Student: The target is a Uma2 family endonuclease from Chloroflexota.

Target sequence: MMVFQSQIAPITVAQLQEQAAFPENADKLLELIDGEIVEKMPGSTRNSTLAFNMGFFVQTFCQKNNIPCYVSIGDGAYSVNGNVLAPDFAYKQTPMADEYPDPVSPLWAIEVISPNDKASEIRKKRLKYLEADILYWEMYPQSRSIDVYAPGQTMRTIGIDGILDGGAVLPDFKVSAKDLWGK

Starting minibinder: QAAADADDDDDFTEEDFADMFQNFLDYFGIDPDNLDGDDREMLQFFLRLLREFLKRLRRRRRFRRRRR

Predicted complex (target, then binder):
């Protein structure tokens, strides 16, 4: 006699959308990672300021250069290959959708990493961005460093004396790490 | 520094807004008494980013209350 072990069925995007519509979830930001619903932990005021500054620098560059630019700084959630991710910063060249999640993946995403974030959960998200060929940054406020994962390239770490750029996604965009982190 | 540690996470004052808005005007060289179309576009971007920033702060405040 063979015994089949049941598997917990992974939650779909449609099921996530149903959960997000409940009133008790109205003020939550929900992600879907490997078929599991995860509430996105709200960043500190410092993390929120970093996301705002990135949005400001990118919007400024796009305005000056007449580039289509649509940015969210932590309230946007995006479909990414069957997952739903809510990065602290996201950039697209097309308008943000009026639906949750936005069905169009961003070209560029940034996660601000706090000391309370579990390494295994960070790695799960990293892999989702990388598998989707999204330009992906991990910002580490504790060390004031940024790990850059550009499609087709090895990871680079940019320290406080470095220059950050938009790679192939936003050519010619540059900002010094010092300007981004603030004094 | 006590304000930065205890109150900054959840407190966004009128002075904080005024400083942020003035820095925005200064960075773009915007005269609020003489706005053109480009200035209005930049103001719309600023207001949208500010709305998202404020939503993050409100979400953090509610999350912290749930986890006392």
């Amino acid at each position: 006699m063979m015994v089949f072990q049941s598997q917990i069925a992974p939650i779909t995007v449609a099921q996530l959308q149903e959960q997000a519509a409940f009133p008790e979830n109205a003020d939550k930001l929900l992600e879907l990672i490997d078929g599991e619903i995860v509430e996105k932990m709200p960043g500190s005021t410092r993390n929120s300021t970093l996301a705002f500054n990135m949005g400001f620098f990118v919007q400024t560059f796009c305005q000056k250069n007449n580039i289509p630019c649509y940015v969210s700084i932590g309230d946007g959630a995006y479909s990414v290959n069957g997952n739903v991710l809510a990065p602290d910063f996201a950039y697209k060249q097309t308008p943000m959708a009026d639906e949750y999640p936005d069905p169009v993946s961003p070209l560029w995403a940034i996660e601000v990493i706090s000391p309370n974030d579990k390494a295994s959960e960070i790695r799960k998200k990293r892999l989702k961005y990388l598998e989707a060929d999204i330009l992906y940054w991990e910002m580490y406020p504790q060390s004031r460093s940024i790990d850059v994962y550009a499609p087709g390239q090895t990871m680079r770490t940019i320290g406080i004396d470095g220059i950050l750029d938009g790679g192939a996604v936003l050519p010619d965009f540059k900002v010094s790490a010092k300007d981004l982190w603030g004094k | 520094q006590a304000a930065a540690d205890a109150d900054d996470d959840d407190d966004f004052t009128e002075e904080d807004f005024a400083d942020m808005f003035q820095n925005f005007l200064d960075y773009f060289g915007i005269d609020p008494d003489n706005l053109d179309g480009d200035d209005r576009e930049m103001l719309q971007f600023f207001l949208r980013l500010l709305r998202e920033f404020l939503k993050r702060l409100r979400r953090r405040r509610r999350f912290r209350r749930r986890r006392r």

All the structures and binding effects we discuss are computed, and none is measured.

What happens with F to Y at position 28 of the binder?

Tutor: F28, in the first helix, rests against the target's F56 and T60. The variant is a better predicted binder and becomes the incumbent. Y28 keeps both contacts and adds a hydrogen bond to the target's T60, so the hydroxyl probably helps by finding a polar partner without displacing the ring.

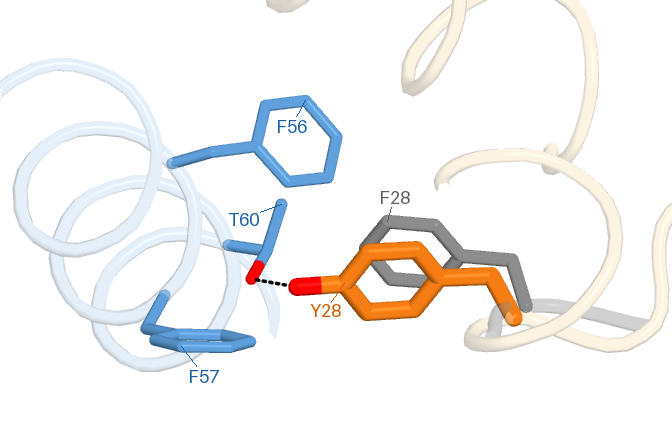
F to Y at position 28 beside target F56, F57 and T60, with the old side chain gray, the new one orange and target residues blue. These views use one predicted model apiece and draw its polar contacts as dashes; the text goes by what most predictions agree on, which may be fewer bonds.

Student: What about D to Y at position 5?

Tutor: D5 lies in the binder's opening loop, with no lasting hold on the target. Predicted affinity is essentially unchanged, so the incumbent stays. Y5 finds no regular partner either, which may be why such different chemistry matters so little.

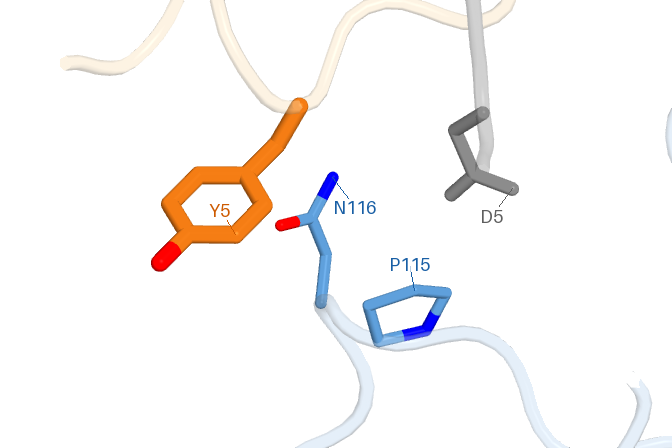
D to Y at position 5, shown with target P115 and N116.

Student: And R to L at position 60?

Tutor: R60, in the second helix, lies along the target's P42, G43 and S44 and hydrogen-bonds to the P42 backbone. Predicted affinity decreases sharply. L60 still touches target P42 and S44 but loses the hydrogen bond, and the binder's E52 and K55 lose interactions with target D75. Exposed loop backbone probably needs a donor, which leucine's side chain lacks.

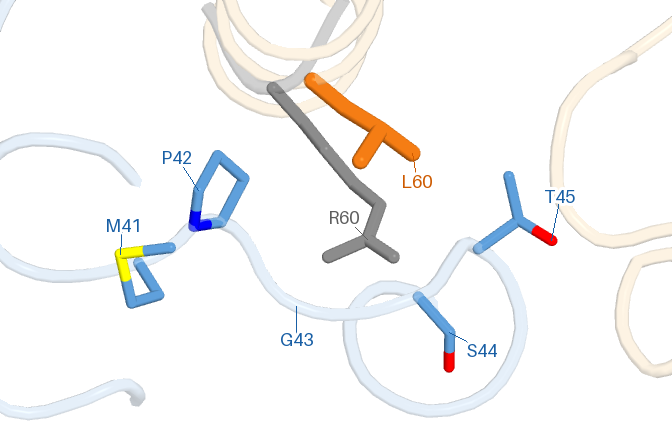
R to L at position 60, with the target loop from M41 to T45.

Student: How does F to R at position 46 fare?

Tutor: The binder's F46 sits against the target's F52 and F56. This variant is a much poorer predicted binder. No reliable bound arrangement emerges, so its contacts are unknown, but burying a charge against those aromatic rings is plausibly costly.

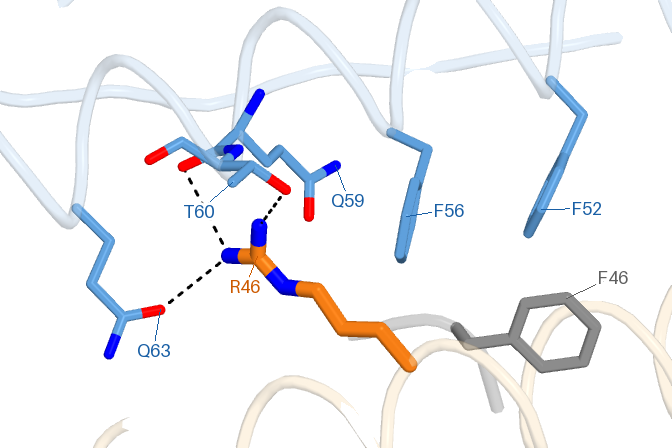
F to R at position 46, with target F52, F56 and Q59.

Student: Suppose we take F to M at position 46 instead.

Tutor: That replaces the same ring against target F52 and F56. It too is predicted to diminish binding greatly, and again the binder's placement is uncertain. Methionine is uncharged and hydrophobic, so charge cannot explain both results. The site seems to need phenylalanine's flat, rigid bulk.

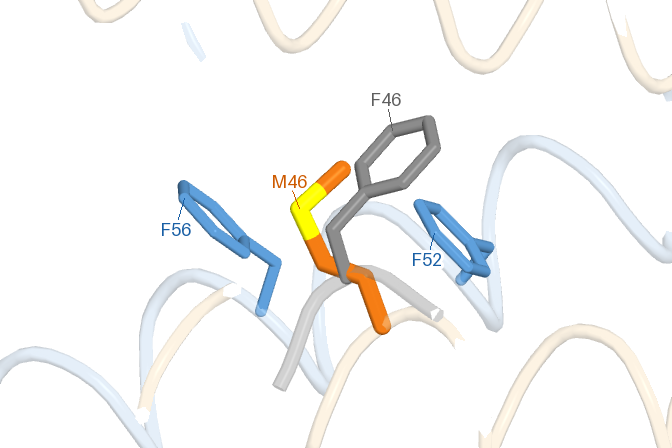
F to M at position 46, with target F52 and F56.

Student: What does R to N at position 60 do?

Tutor: It removes the arginine that spans target P42 to S44 and bonds to the P42 backbone. The variant is inferior by the score. N60 touches target P42 and hydrogen-bonds to the G43 backbone instead, while the binder's E52 again loses contact with target D75. The drop is smaller than with leucine, suggesting that a donor helps, but that arginine's reach or charge also counts.

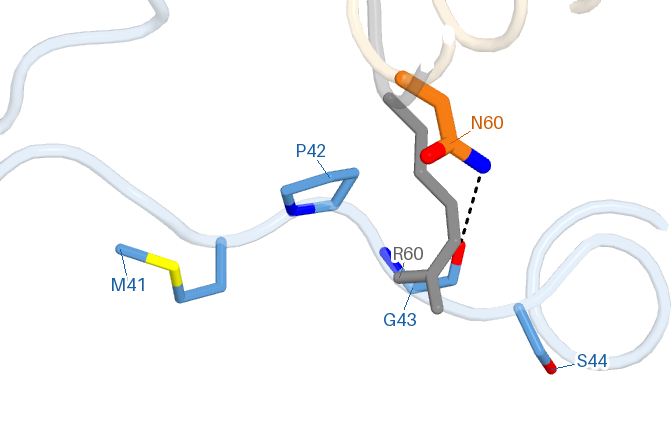
N in place of R at position 60, with target M41 to S44.

Student: Consider F to L at position 45, F to R at position 46 and F to I at position 53 together.

Tutor: The binder's F45 meets target F56, Q59 and Q63; its F46 meets F52 and F56; and its F53 meets S48, T49 and F52. Predicted affinity decreases steeply, and the model cannot settle on a complex. Arginine at 46 did comparable damage alone, so we learn nothing separate about the other substitutions.

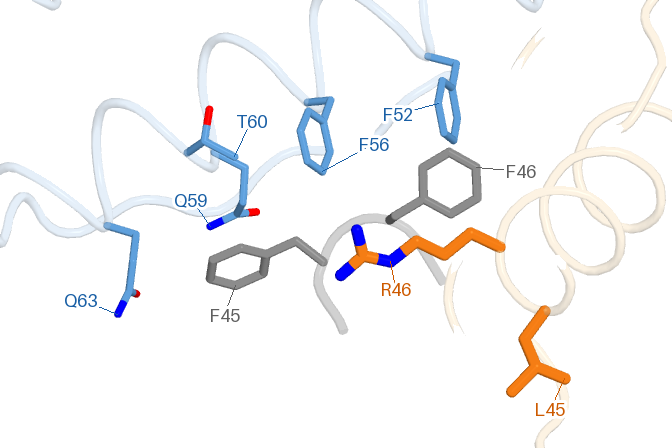
F to R at position 46 and F to L at position 45, with target F52, F56, Q59, T60 and Q63.

Student: What comes of M to I at position 42?

Tutor: M42, in the binder's second helix, leans on the target's F56 and T60. The substitution is predicted to boost binding and joins Y28 in the incumbent. I42 touches the same residues, and the binder's D10 gains a backbone hydrogen bond with target T45. A branched, less flexible side chain may fit this hydrophobic spot at a lower entropic cost, though the contacts alone don't establish that.

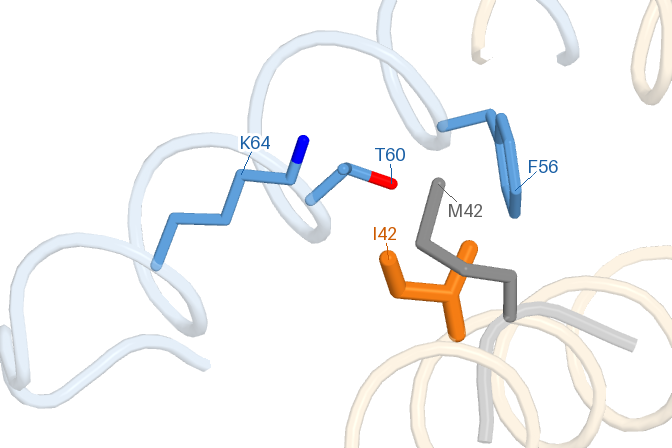
M to I at position 42, with target F56, T60 and K64.

Student: And F to R at position 63?

Tutor: The binder's F63 covers the target's stretch from E39 to P42. The variant is far inferior by the score. R63 forms a salt bridge with target E39 and still touches M41 and P42, but the binder's R59 and R60 lose backbone hydrogen bonds to target D27 and P42, respectively. An exposed ion pair apparently cannot replace a ring lying across methionine and proline.

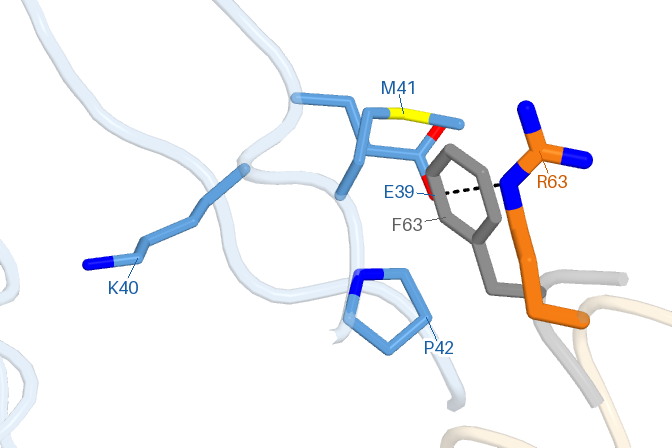
F to R at position 63, with target E39, K40, M41 and P42.

Student: What about Y to F at position 27?

Tutor: Y27, in the binder's first helix, contacts the target's F57 and D179. Predicted affinity decreases. F27 retains both neighbors and adds target V175, so the contacts don't explain the loss. The hydroxyl may suit a partly exposed site near aspartate, although no hydrogen bond is evident.

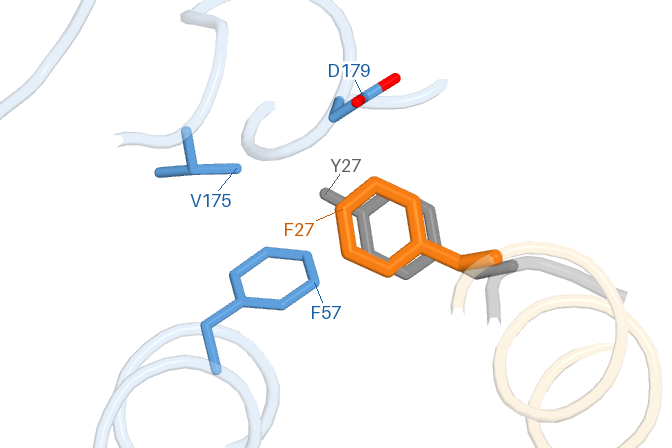
Y to F at position 27, with target F57, V175 and D179.

Student: Now take D to E at position 5, R to K at position 56 and R to E at position 67.

Tutor: The binder's D5 has no regular partner. Its R56 hydrogen-bonds to target S48 and the I73 backbone and forms a salt bridge with D88, while its R67 pairs with target E39. The combination is a poorer predicted binder. K56 keeps the links to target S48 and D88 but loses the backbone bond, and neither E5 nor E67 engages the target. Lysine's more limited hydrogen bonding or the charge reversal near target E39 could be responsible, but we cannot separate them.

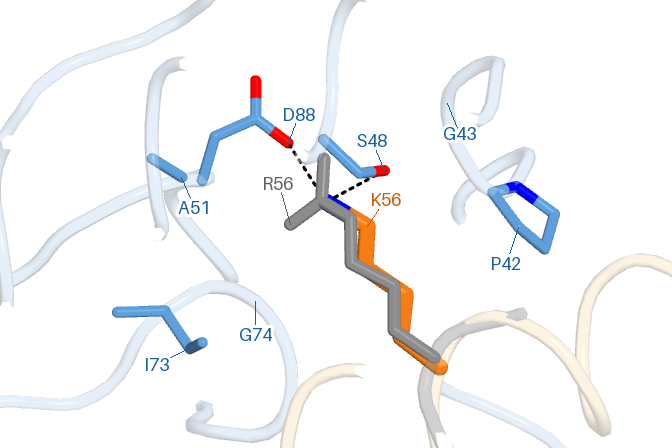
R to K at position 56, with target S48, I73, G74 and D88.

Student: How about A to S at position 2, A to I at position 6 and N to Y at position 23?

Tutor: The alanines are in the binder's opening loop and N23 is in its first helix; none touches the target consistently. Predicted affinity increases, and all three substitutions enter the incumbent. Y23 hydrogen-bonds to the backbone of target D179, and the binder's F24 gains contact with target F57, while S2 and I6 remain unengaged. Tyrosine's longer reach is a plausible cause, but no variant isolates it.

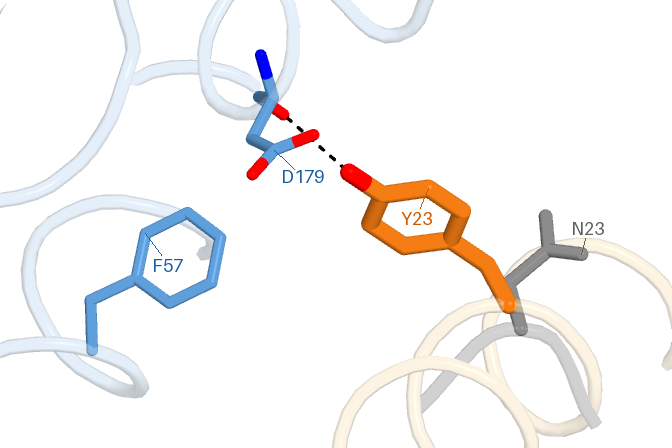
N to Y at position 23, with target F57 and D179.

Student: What follows from A to I at position 3, F to L at position 12 and R to Q at position 60?

Tutor: In the binder's loop, A3 has no stable contact and F12 only grazes target T45. R60 holds the target's P42 to S44 segment, as before. Together the substitutions are predicted to diminish binding. I3 reaches target N53 and L12 settles against T45, while Q60 hydrogen-bonds to the target's G43 backbone instead of P42. The binder's R59 also loses contacts with target D27 and P42. This fits the earlier preference for arginine at 60, though the loop substitutions may contribute.

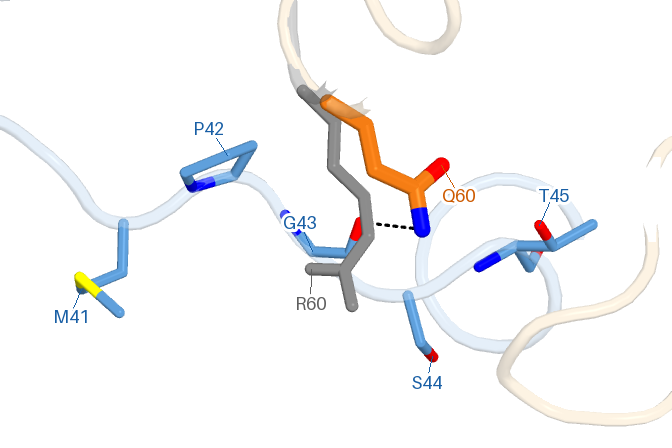
R to Q at position 60, with target M41 through T45.

Student: And F to Q at position 24?

Tutor: F24, in the binder's first helix, nestles among the target's F52, N53, F56 and F57. The result is a much poorer predicted binder. Q24 hydrogen-bonds to target N53 and still touches F56, but leaves F52 and F57. The polar bond probably cannot repay the lost aromatic burial.

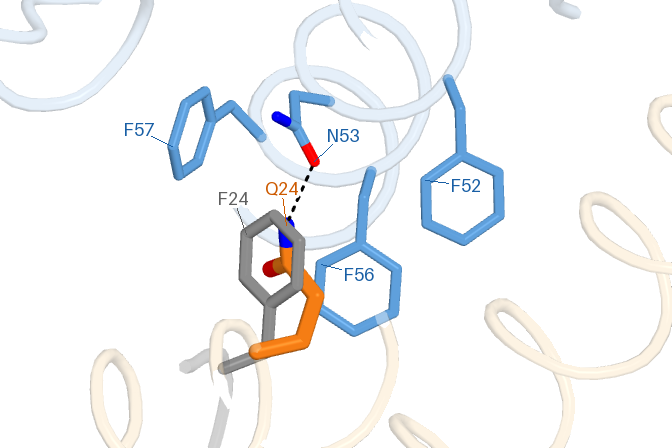
F to Q at position 24, with target F52, N53, F56 and F57.

Student: What does F to R at position 63 do in the present incumbent?

Tutor: Here the binder's F63 lies over target E39, M41 and P42. Predicted affinity decreases, though less severely than in the earlier background. R63 again pairs with target E39 and touches M41, but loses P42, and the binder's R59 again gives up its bond to the target's D27 backbone. Both results suggest that the ring's nonpolar cover is worth more than the salt bridge.

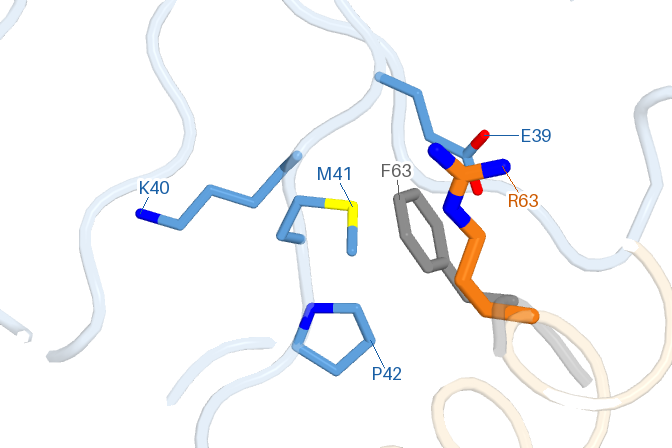
F to R at position 63, shown against target E39 to P42.

Student: What happens with L to F at position 57?

Tutor: L57, in the binder's second helix, abuts the target's T45. The variant is inferior by the score. F57 of the binder merely brushes that threonine, and the binder's F53, K55 and R59 lose contacts with target T49, D75 and D27, respectively. The larger ring probably fits poorly and shifts its neighbors.

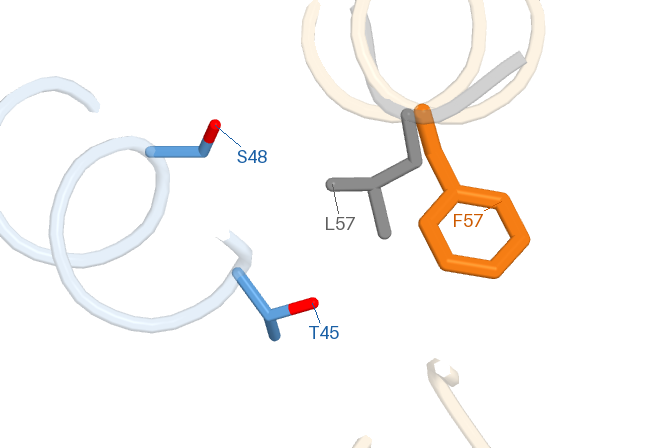
L to F at position 57, with target T45 and S48.

Student: Consider R to N at position 48, L to V at position 50 and R to L at position 59.

Tutor: The binder's R48 hydrogen-bonds to target Q59, and its L50 just skims target F52. Its R59 lies against target D27, L29 and P42, bonds to the D27 backbone and forms a salt bridge with D75. The set is predicted to diminish binding greatly. V50 now rests on target F52, but N48 and L59 both lose hold of the target. Removing the arginines' long polar reach is the likely cost, although the individual shares are unknown.

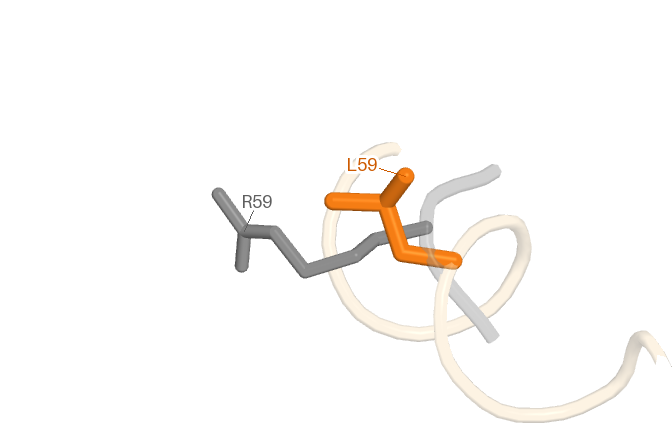
R to L at position 59, with no target residue near enough to be drawn.

Student: And E to H at position 52?

Tutor: The binder's E52 lies against target S72, I73 and D75 and hydrogen-bonds to the backbone of I73, G74 and D75, despite sitting near the like charge of D75. This variant is a poorer predicted binder. H52 hydrogen-bonds to target D75 but loses the backbone network, and the binder's K55 and R59 lose their salt bridges to D75. A carboxylate accepting bonds from backbone amides seems to outweigh the nearby repulsion.

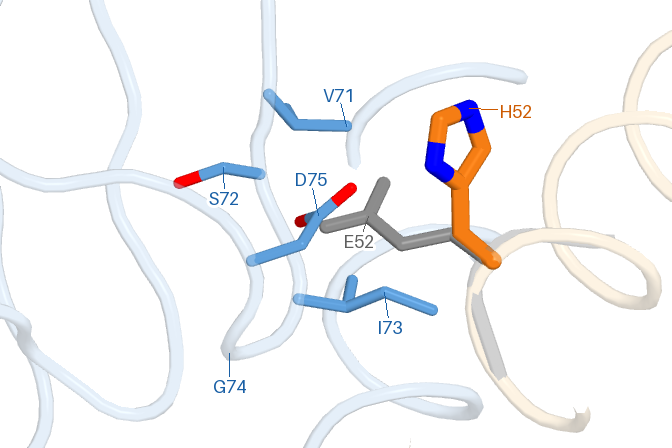
E to H at position 52, with target V71 to D75.

Student: Which design comes out best overall?

Tutor: The incumbent carrying S2, I6, Y23, Y28 and I42. It is a far better predicted binder than the starting design, and its interface is modelled with confidence.

Final sequence: QSAADIDDDDDFTEEDFADMFQYFLDYYGIDPDNLDGDDREILQFFLRLLREFLKRLRRRRRFRRRRR

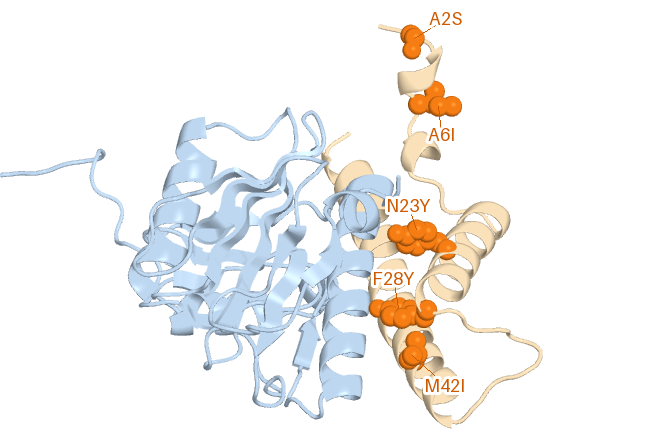
The final complex, with the target pale blue, the binder pale orange and side chains that differ from the start as orange spheres.

Student: So what does this target want from a binder?

Tutor: The predictions favor hydrophobic cover for the target's helical F52, F56 and F57, with phenylalanine at binder positions 24 and 46 and isoleucine at 42. Around that patch they favor tyrosine at 27 and 28, although the Y28 hydrogen bond is not evident in the final model, and possibly tyrosine at 23.

Along the target's loops, they favor glutamate at binder position 52 for the backbone of target I73 to D75, and arginine at 60 for that of target P42. The binder's R56 and R59, which pair with target D88 and D75, look worth keeping, though both were changed only in combinations. Leucine is preferred at binder position 57 beside target T45, and phenylalanine at 63 over target M41 and P42.

They disfavor polar or flexible replacements for the central rings, shorter side chains at binder position 60, extra bulk at 57, and giving up aromatic contact or a backbone network for an isolated salt bridge or hydrogen bond.